# Designing a minibinder against a SnoaL-like domain protein

The target is a SnoaL-like domain-containing protein from leotiomyceta.

Target sequence: MSHTAHHIHEQFEPRPDAHKLAGDVNGKVDYEPHPERSIKISTEHEQIMQKIINLYSGSASEDDMQVYDKDAVYDDPFSYCDNRYKIAGQWYGLPMVFSGLRTLKTEVVKDTPTEIIWKMQHEYTPKGIGKSKAVNSLISLGLDDQGKVRYHKDMWNEKDYSHDGLGKFFKTLQADVTPAMSRPPKTL

Starting minibinder: MKKLKFTKEVEKLAKKIFEKLGIKVSPEDAKALYLTRTMLKYFWDADDADPAIFSLAKQLAKMNQ

Predicted structure:
């Protein structure tokens, strides 16, 4: 049990193979999606990817949230969630904070029975600020044997966001408190 | 020490929201609002994440009615 959880986390944190997955430009990892280079994705995995993209786009949908296993882990620069309810806290909060949420382009770089990985340029427009910001990221989904997402990482650069920047304390606290604000359904 | 400073900053934000909008946010909402402001400041070249936070506080007030 603890060995399995440790192995899963070690496999996805940090993401040391980003340069092999995303490619290089001038000796740096290329996070910009090149849609013309996208590999073919299976129909089943395309549906999973689309539900994740819907959540990034502000769907705040119970149906889209079912893509996650109840004990899924989500990790980005600002949040570390260790269950589906906390993950829903993030996604339900997204349309409360942002007036614009739009995927500009994608490039699938890996599709296997256990992983879906794509490069994504996603535009965020905070309410009241008047400026959009497009973020290039490497999105990694780890799947269990039932096809549920067990691990989801949103990586903006090679920094270890789980251990640097805002610190694990901040990210864990952010994940813990956000559902009280965004109020996702308790059944999740 | 980090916990004490965090608590003081959350209380300062709650006070600012009340002074600006007349809205009393719950302690839990104030924590989430502070963390959201911190996230927006980190990403945006904004010495001014407050408009987004005030918008969010208004949304929360409506949800609590």
């Amino acid at each position: 049990m603890s060995h399995t959880a440790h192995h899963i986390h070690e496999q996805f944190e940090p993401r040391p193979d980003a340069h092999k997955l995303a490619g290089d430009v001038n000796g740096k990892v290329d996070y910009e999606p090149h849609p013309e280079r996208s590999i073919k994705i299976s129909t089943e995995h395309e549906q999973i990817m689309q539900k994740i993209i819907n959540l990034y786009s502000g769907s705040a949908s119970e149906d889209d949230m079912q893509v996650y296993d109840k004990d899924a882990v989500y990790d980005d620069p600002f949040s570390y969630c260790d269950n589906r309810y906390k993950i829903a806290g993030q996604w339900y909060g997204l349309p409360m904070v942002f007036s614009g949420l739009r995927t500009l382009k994608t490039e699938v770089v890996k599709d296997t029975p256990t992983e879906i990985i794509w490069k994504m340029q996603h535009e965020y427009t905070p309410k009241g600020i008047g400026k959009s910001k497009a973020v290039n990221s490497l999105i990694s989904l780890g799947l269990d044997d039932q096809g549920k997402v067990r691990y989801h990482k949103d990586m903006w650069n090679e920094k270890d966001y789980s251990h640097d920047g805002l610190g694990k304390f901040f990210k864990t606290l952010q994940a813990d408190v956000t559902p009280a604000m965004s109020r996702p359904p308790k059944t999740l | 020490m980090k916990k004490l400073k965090f608590t003081k900053e959350v209380e300062k934000l709650a006070k600012k929201i009340f002074e600006k909008l007349g809205i009393k946010v719950s302690p839990e909402d104030a924590k989430a609002l502070y963390l959201t402001r911190t996230m927006l400041k980190y990403f945006w070249d904004a010495d001014d994440a407050d408009p987004a936070i005030f918008s969010l506080a208004k949304q929360l007030a409506k949800m609590n009615q």

Every structure and every effect on binding described here was computed with a structure prediction model, not measured, so whether any design really binds is unknown.

## 1. Lysine 31 and leucine 40

Q: Two mutations fall on the binder's helix 2: lysine 31 to glutamate and leucine 40 to isoleucine. Lys31 only grazes the target's Val177, while Leu40 sits against target Val97, Phe98 and Pro126. Does the starting design, our first template, gain from them?

A: The pair is predicted to be damaging, and the template stays. Ile40 keeps Pro126 but loses Val97 and Phe98, while Glu31 makes only slight contacts. The lost nonpolar contact at position 40 is a plausible cause, though the mutations came together.

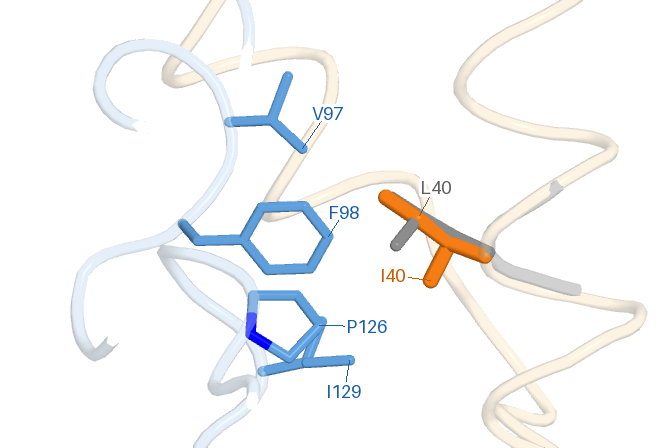
Leucine 40 to isoleucine, with the old side chain in gray, the new one in orange and target residues Val97, Phe98, Pro126 and Ile129 in blue. These views use one predicted model apiece and draw its polar contacts as dashes; the text goes by what most predictions agree on, which may be fewer bonds.

## 2. Leucine 35 and alanine 52

Q: What happens when leucine 35 to phenylalanine on helix 2 joins alanine 52 to threonine on helix 3? Leu35 lies against target Phe170, Leu173 and Gln174, and Ala52 touches target Ile129.

A: This design is predicted to bind more tightly and becomes the new template. Phe35 keeps its three neighbors and adds target Val177. The Thr52 side chain hydrogen-bonds to the backbone of target Lys127. A larger aromatic on a greasy surface probably helps, but the share owed to each mutation is unknown.

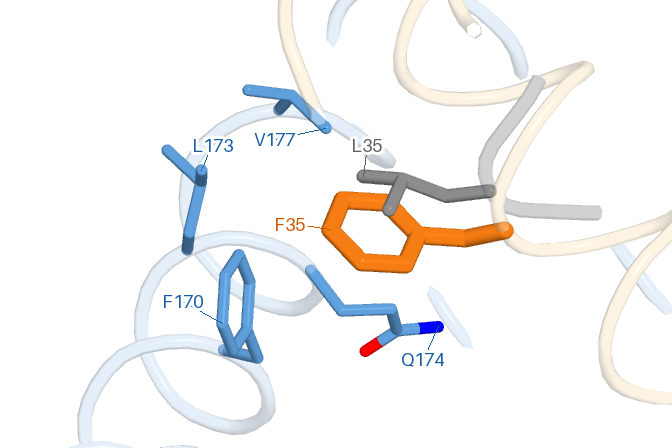
Leucine 35 to phenylalanine beside target residues Phe170, Leu173, Gln174 and Val177.

## 3. Phenylalanine 6 and alanine 32

Q: Can the template trade an aromatic on helix 1 for more bulk on helix 2? The mutations are phenylalanine 6 to leucine and alanine 32 to isoleucine. Phe6 rests on target Phe170 and Leu173; Ala32 meets target Met181.

A: Predicted binding is weaker, so the template is unchanged. Ile32 does reach further, adding target Val177 and Ala180 to Met181. Leu6, however, loses Phe170 and only brushes Leu173. The smaller side chain at position 6 may cost more than the extra bulk at 32 returns.

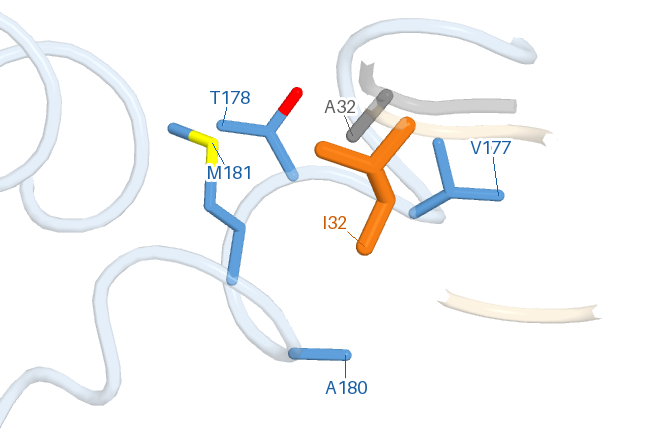
Alanine 32 to isoleucine near target residues Val177, Thr178, Ala180 and Met181.

## 4. Lysine 31, tryptophan 44 and aspartate 48

Q: Three mutations come together: lysine 31 to isoleucine, tryptophan 44 to phenylalanine in the loop after helix 2, and aspartate 48 to glutamate on helix 3. Lys31 touches target Val177. Trp44 contacts target Phe98, Tyr124, Pro126, Lys133 and Trp156, and its side chain hydrogen-bonds to the backbone of Tyr124. Asp48 is only marginally near target Ile129. Is the trio an improvement?

A: It scores level with the template, which stays. Ile31 keeps Val177, and Phe44 holds target Pro126 and Lys131 but loses the hydrogen bond. Glu48 forms a salt bridge with Lys131, an attraction of opposite charges that may offset the losses around position 44.

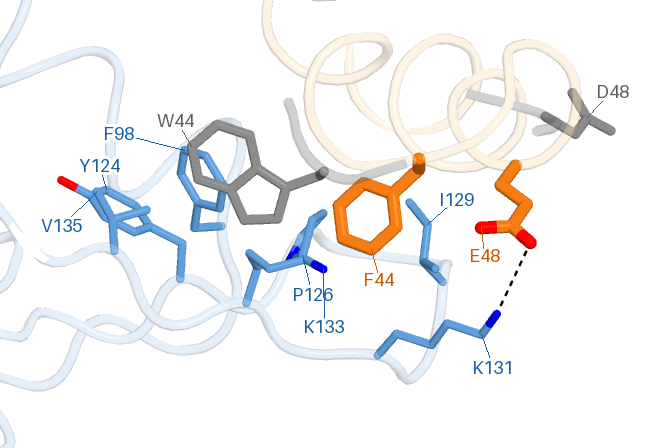
Tryptophan 44 to phenylalanine and aspartate 48 to glutamate, with target residues Phe98, Tyr124, Pro126, Ile129, Lys131, Lys133 and Val135.

## 5. Phenylalanine 35, tryptophan 44 and methionine 63

Q: How does the template respond to phenylalanine 35 to lysine, tryptophan 44 to tyrosine and methionine 63 to lysine? Phe35 covers target Phe170, Leu173, Gln174 and Val177. Trp44 has the contacts described above, and Met63, on helix 3, touches target Arg183.

A: The combination is predicted to be severely damaging, and the template stands. Lys35 retains only Leu173 and Gln174. Tyr44 keeps its side-chain hydrogen bond to Tyr124's backbone, and Lys63 gains one to the backbone of target Ser182. A charged side chain on the nonpolar patch at position 35 is the likeliest problem, though no mutation was tested alone.

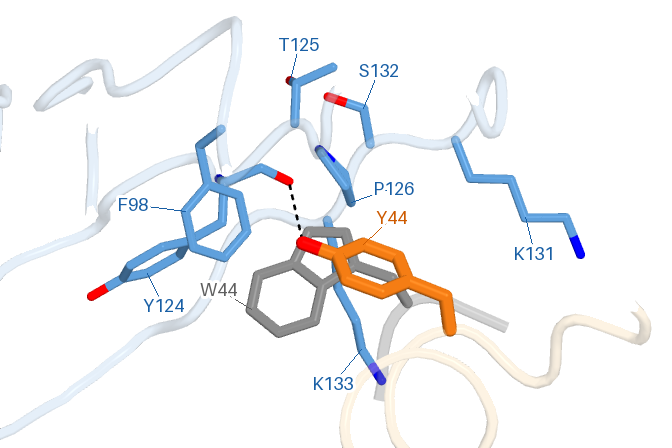
Tryptophan 44 to tyrosine among target residues Phe98, Tyr124, Thr125, Pro126, Lys131, Ser132 and Lys133.

## 6. Lysine 2 and leucine 56

Q: Is there room for larger side chains in lysine 2 to arginine, on helix 1, and leucine 56 to phenylalanine, on helix 3? Lys2 lightly meets target Leu166 and Phe170; Leu56 nestles against target Met96, Val97 and Met181.

A: This design scores far below the template, which is kept. Arg2 rests on Leu166, and Phe56 touches the same three residues as Leu56 did. The side chain of Gln59 loses its hydrogen bond to the backbone of target Met96. These contacts do not explain so large a drop.

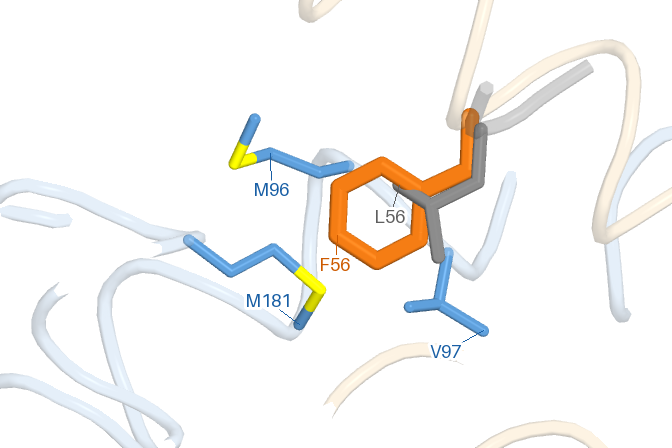
Leucine 56 to phenylalanine against target residues Met96, Val97 and Met181.

## 7. Tryptophan 44, proline 51 and asparagine 64

Q: Tryptophan 44 to phenylalanine returns, now with proline 51 to lysine and asparagine 64 to arginine, both on helix 3. Trp44 still has its wide set of contacts, Pro51 touches target Gly128 and Ile129, and Asn64 hydrogen-bonds to target Arg183. Does the new company matter?

A: Predicted binding is stronger, and all three mutations enter the template. Phe44 lies against target Pro126, Ile129, Lys131, Ser132 and Lys133, while Lys51 keeps Ile129. The Arg64 side chain hydrogen-bonds to the backbone of target Ala180 and Met181, which may outweigh its closeness to the like-charged Arg183. The gain belongs to the set.

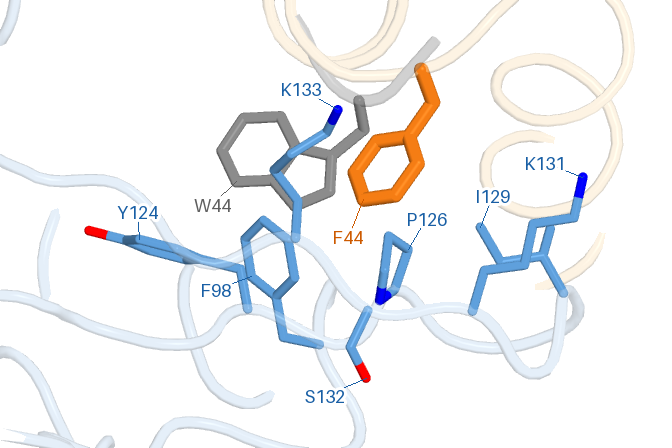
Tryptophan 44 to phenylalanine near target residues Phe98, Tyr124, Pro126, Ile129, Lys131, Ser132 and Lys133.

## 8. Lysine 3 and aspartate 48

Q: Do lysine 3 to proline and aspartate 48 to glutamate change the new template? Lys3, on helix 1, touches target Phe169. Asp48 now contacts target Ile129 and forms a salt bridge with Lys131.

A: The pair is predicted to be tolerated, without a gain, so the template stays. Pro3 has no lasting contact with the target, though binder Met1 picks up Phe170 as Lys2 lets it go. Glu48 preserves both the contacts and the salt bridge, as expected when the negative charge is kept.

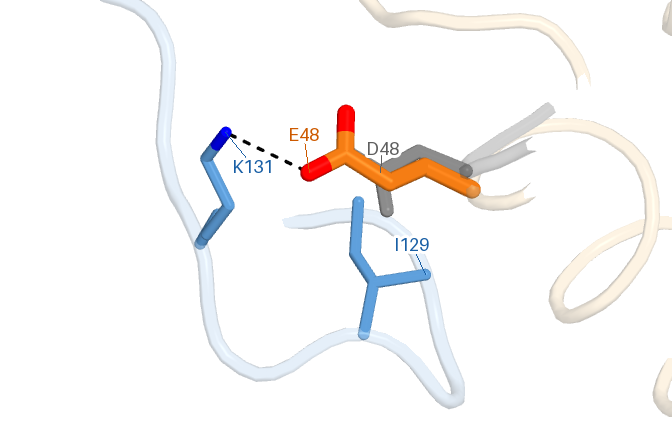
Aspartate 48 to glutamate facing target residues Ile129 and Lys131.

## 9. Leucine 21 and serine 55

Q: What do leucine 21 to threonine, on helix 1, and serine 55 to valine, on helix 3, do? Leu21 has no steady contact with the target, and Ser55 just grazes target Lys127.

A: Predicted binding is about the same, and the template remains. Thr21 is as remote as Leu21 was. Val55 sits more firmly on Lys127, but Lys3 loses Phe169, so the changes in contact may roughly cancel.

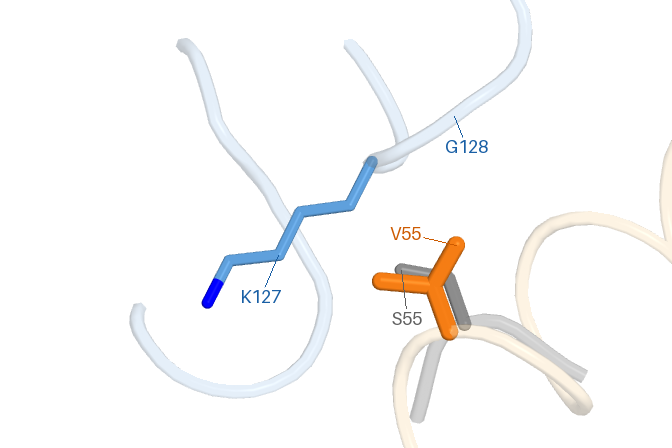
Serine 55 to valine beside target residues Lys127 and Gly128.

## 10. Valine 25 and aspartate 48

Q: Can the loop between helices 1 and 2 take valine 25 to proline, alongside aspartate 48 to glutamate? Val25 makes no steady contact, while Asp48 pairs with target Lys131 and touches Ile129.

A: The design scores level with the template, which is retained. Pro25 also stays clear of the target, and Glu48 keeps the salt bridge. Leu56 loses target Met181, with no visible penalty overall.

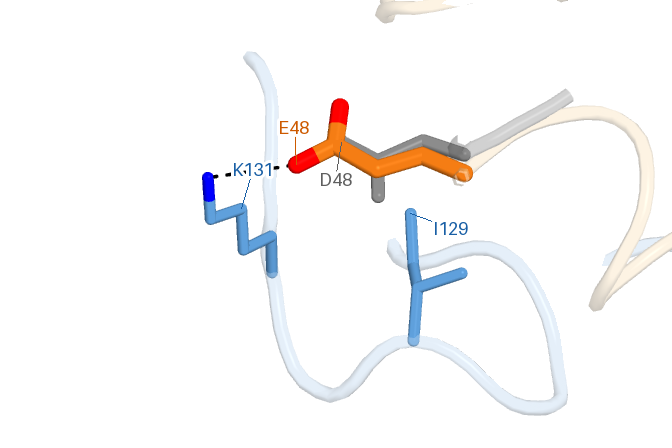
Aspartate 48 to glutamate, paired here with valine 25 to proline, near target residues Ile129 and Lys131.

## 11. Threonine 36, methionine 39 and aspartate 48

Q: Threonine 36 to isoleucine and methionine 39 to alanine alter helix 2, with aspartate 48 to glutamate on helix 3. Thr36 touches target Val97, Met39 spans target Phe78 and Phe98, and Asp48 holds Lys131 and Ile129. Is the balance shifted?

A: Hardly: the trio is predicted to be tolerated, and the template stays. Ile36 adds target Met181, whereas the smaller Ala39 keeps only Phe78. Glu48 again maintains its salt bridge. Greasy contact gained at 36 may compensate for that lost at 39.

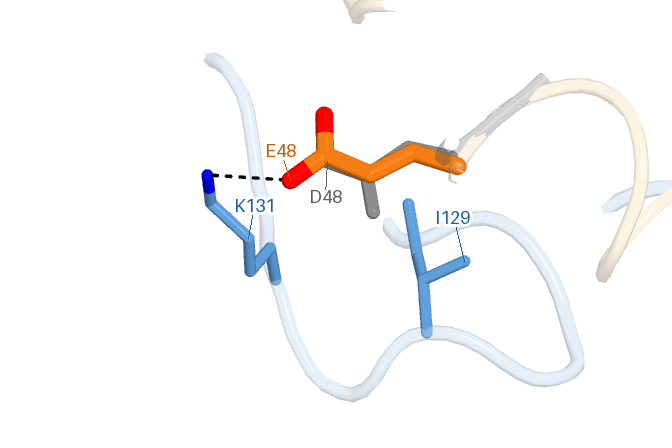
Aspartate 48 to glutamate, alongside the two helix 2 mutations, with target residues Ile129 and Lys131.

## 12. Aspartate 29 and leucine 56

Q: Here one acid leaves and another arrives: aspartate 29 to isoleucine on helix 2 and leucine 56 to aspartate on helix 3. Asp29 lies at the fringe of target Ala180 and Met181; Leu56 is set against target Met96 and Met181. What follows?

A: Predicted binding is much weaker, and the template is kept. The binder shifts on the target. Ile29 is as peripheral as Asp29, but Asp56 has only faint contact with Met96, Val97 and Lys127. Placing a charge among nonpolar side chains probably explains much of the loss.

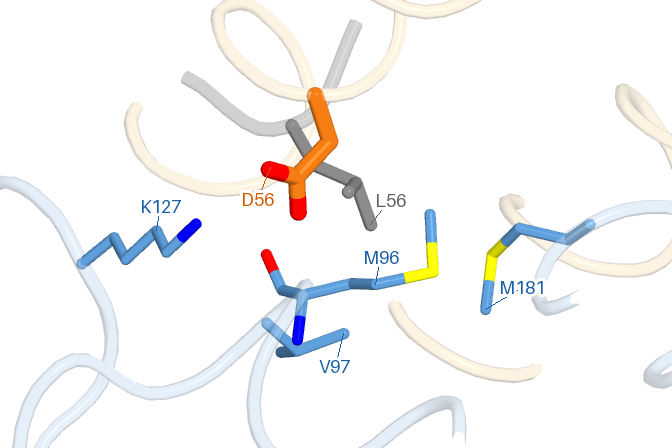
Leucine 56 to aspartate by target residues Met96, Val97, Lys127 and Met181.

## 13. Glutamate 28 and aspartate 48

Q: Does glutamate 28 need its charge? Glutamate 28 to leucine, on helix 2, is combined with aspartate 48 to glutamate. Glu28 touches target Ala180, and Asp48 has its usual contacts with Ile129 and Lys131.

A: The design is predicted to bind about as well as the template, which remains. Leu28 still meets Ala180, and Glu48 keeps its salt bridge. With the contacts unchanged, a level result is unsurprising.

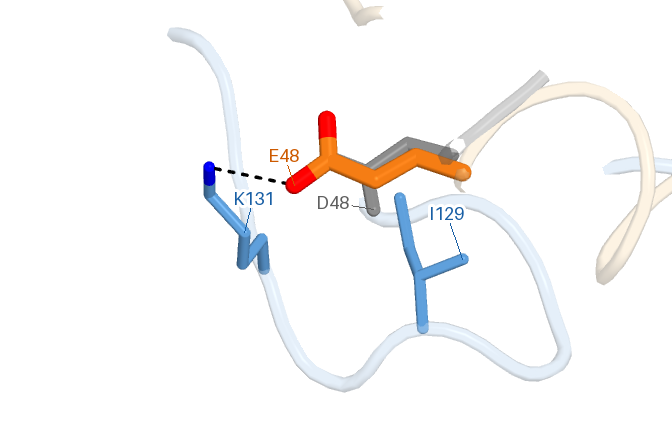
Aspartate 48 to glutamate, tested with glutamate 28 to leucine, at target residues Ile129 and Lys131.

## 14. Threonine 36, methionine 39 and tyrosine 42

Q: Can helix 2 absorb threonine 36 to isoleucine, methionine 39 to alanine and tyrosine 42 to glutamate together? Thr36 touches target Val97, Met39 touches Phe78 and Phe98, and Tyr42 touches Phe78.

A: Yes, according to the prediction, but without advantage, so the template holds. Ile36 adds Met181, Ala39 gives up Phe98, and Glu42 still contacts Phe78. An aromatic ring seems dispensable at position 42, at least in this combination.

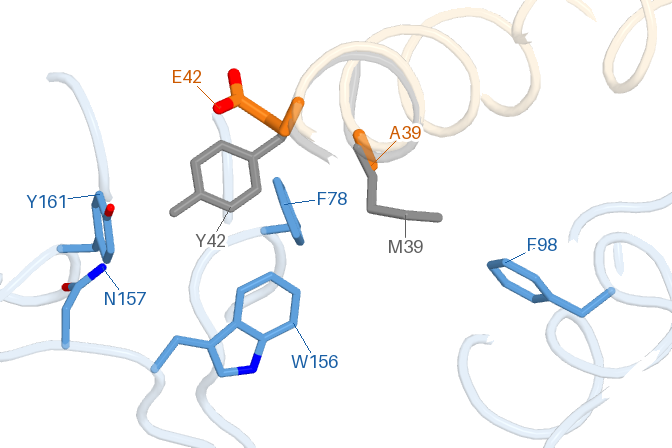
Methionine 39 to alanine and tyrosine 42 to glutamate near target residues Phe78, Phe98, Trp156, Asn157 and Tyr161.

## 15. Lysine 3, methionine 39 and serine 55

Q: Three mutations seen earlier meet in one design: lysine 3 to proline, methionine 39 to alanine and serine 55 to valine. Lys3 touches target Phe169, Met39 touches Phe78 and Phe98, and Ser55 skims Lys127. Do they add up to anything?

A: Predicted binding is essentially unchanged, and the template stays. Pro3 loses its contact and Ala39 keeps only Phe78, while Val55 settles on Lys127. Small losses and gains may again be cancelling.

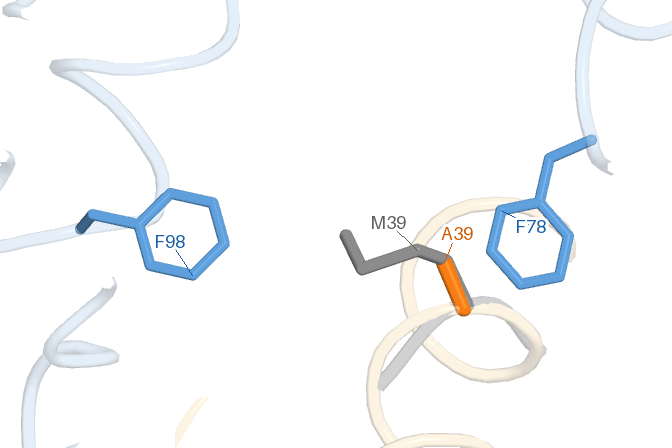
Methionine 39 to alanine, here with changes at positions 3 and 55, beside target residues Phe78 and Phe98.

## 16. Glutamate 28, methionine 39 and methionine 63

Q: How much do two methionines matter? Methionine 39 to alanine and methionine 63 to leucine join glutamate 28 to leucine. Met39 touches target Phe78 and Phe98, Met63 touches Met96, and Glu28 touches Ala180.

A: The trio scores on a par with the template, which is not replaced. Leu28 keeps Ala180, Ala39 keeps Phe78, and Leu63 only skims Met96. The Gln59 side chain regains a hydrogen bond to the backbone of Met96, which may make up for some of the lost contact.

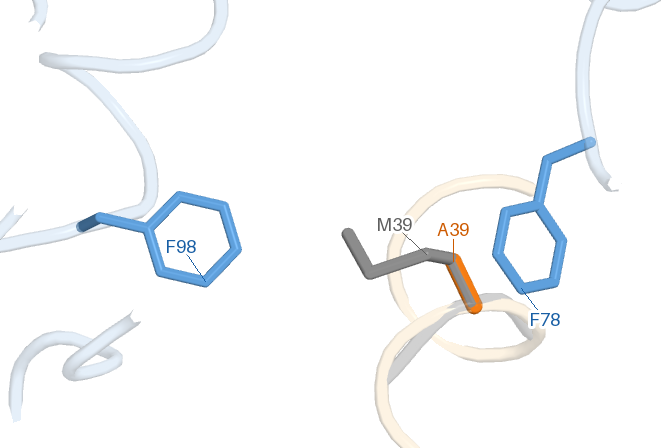
Methionine 39 to alanine, combined with changes at positions 28 and 63, by target residues Phe78 and Phe98.

## The best design

The best design is the template formed in the seventh trial, carrying phenylalanine 35, phenylalanine 44, lysine 51, threonine 52 and arginine 64. It is predicted to bind far more tightly than the starting design.

Best design: MKKLKFTKEVEKLAKKIFEKLGIKVSPEDAKALYFTRTMLKYFFDADDADKTIFSLAKQLAKMRQ

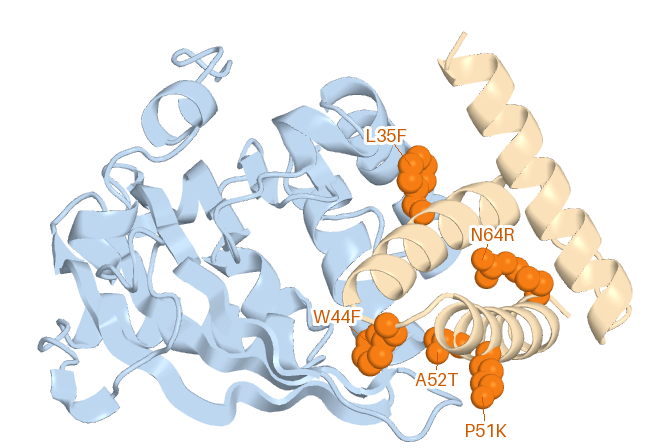
The whole complex, with the target in pale blue, the binder in pale orange and the side chains that differ from the start as orange spheres.

## What this target wants from a binder

The predictions favor a nonpolar core. At position 35, phenylalanine suits the target's Phe170, Leu173 and Val177, while lysine appears in a badly weakened design. Position 56 favors leucine: both phenylalanine and aspartate coincide with large losses. Phenylalanine 6 and leucine 40 also look worth keeping, though their replacements were tested only alongside other mutations.

Around the core, polar groups seem useful. An acid at position 48 can pair with target Lys131, and aspartate and glutamate look interchangeable. Threonine 52 and arginine 64 offer side-chain hydrogen bonds to the target's backbone, but each arrived with other mutations. Phenylalanine at 44 is acceptable and belongs to the best design, yet its own contribution is unresolved.

Positions 3, 28, 36, 39, 42 and 55 tolerate the changes tried, so they are freer places to adjust other properties. What the predictions advise against is charge at 35 or 56, extra bulk at 56, and trimming the nonpolar contacts at 6 and 40.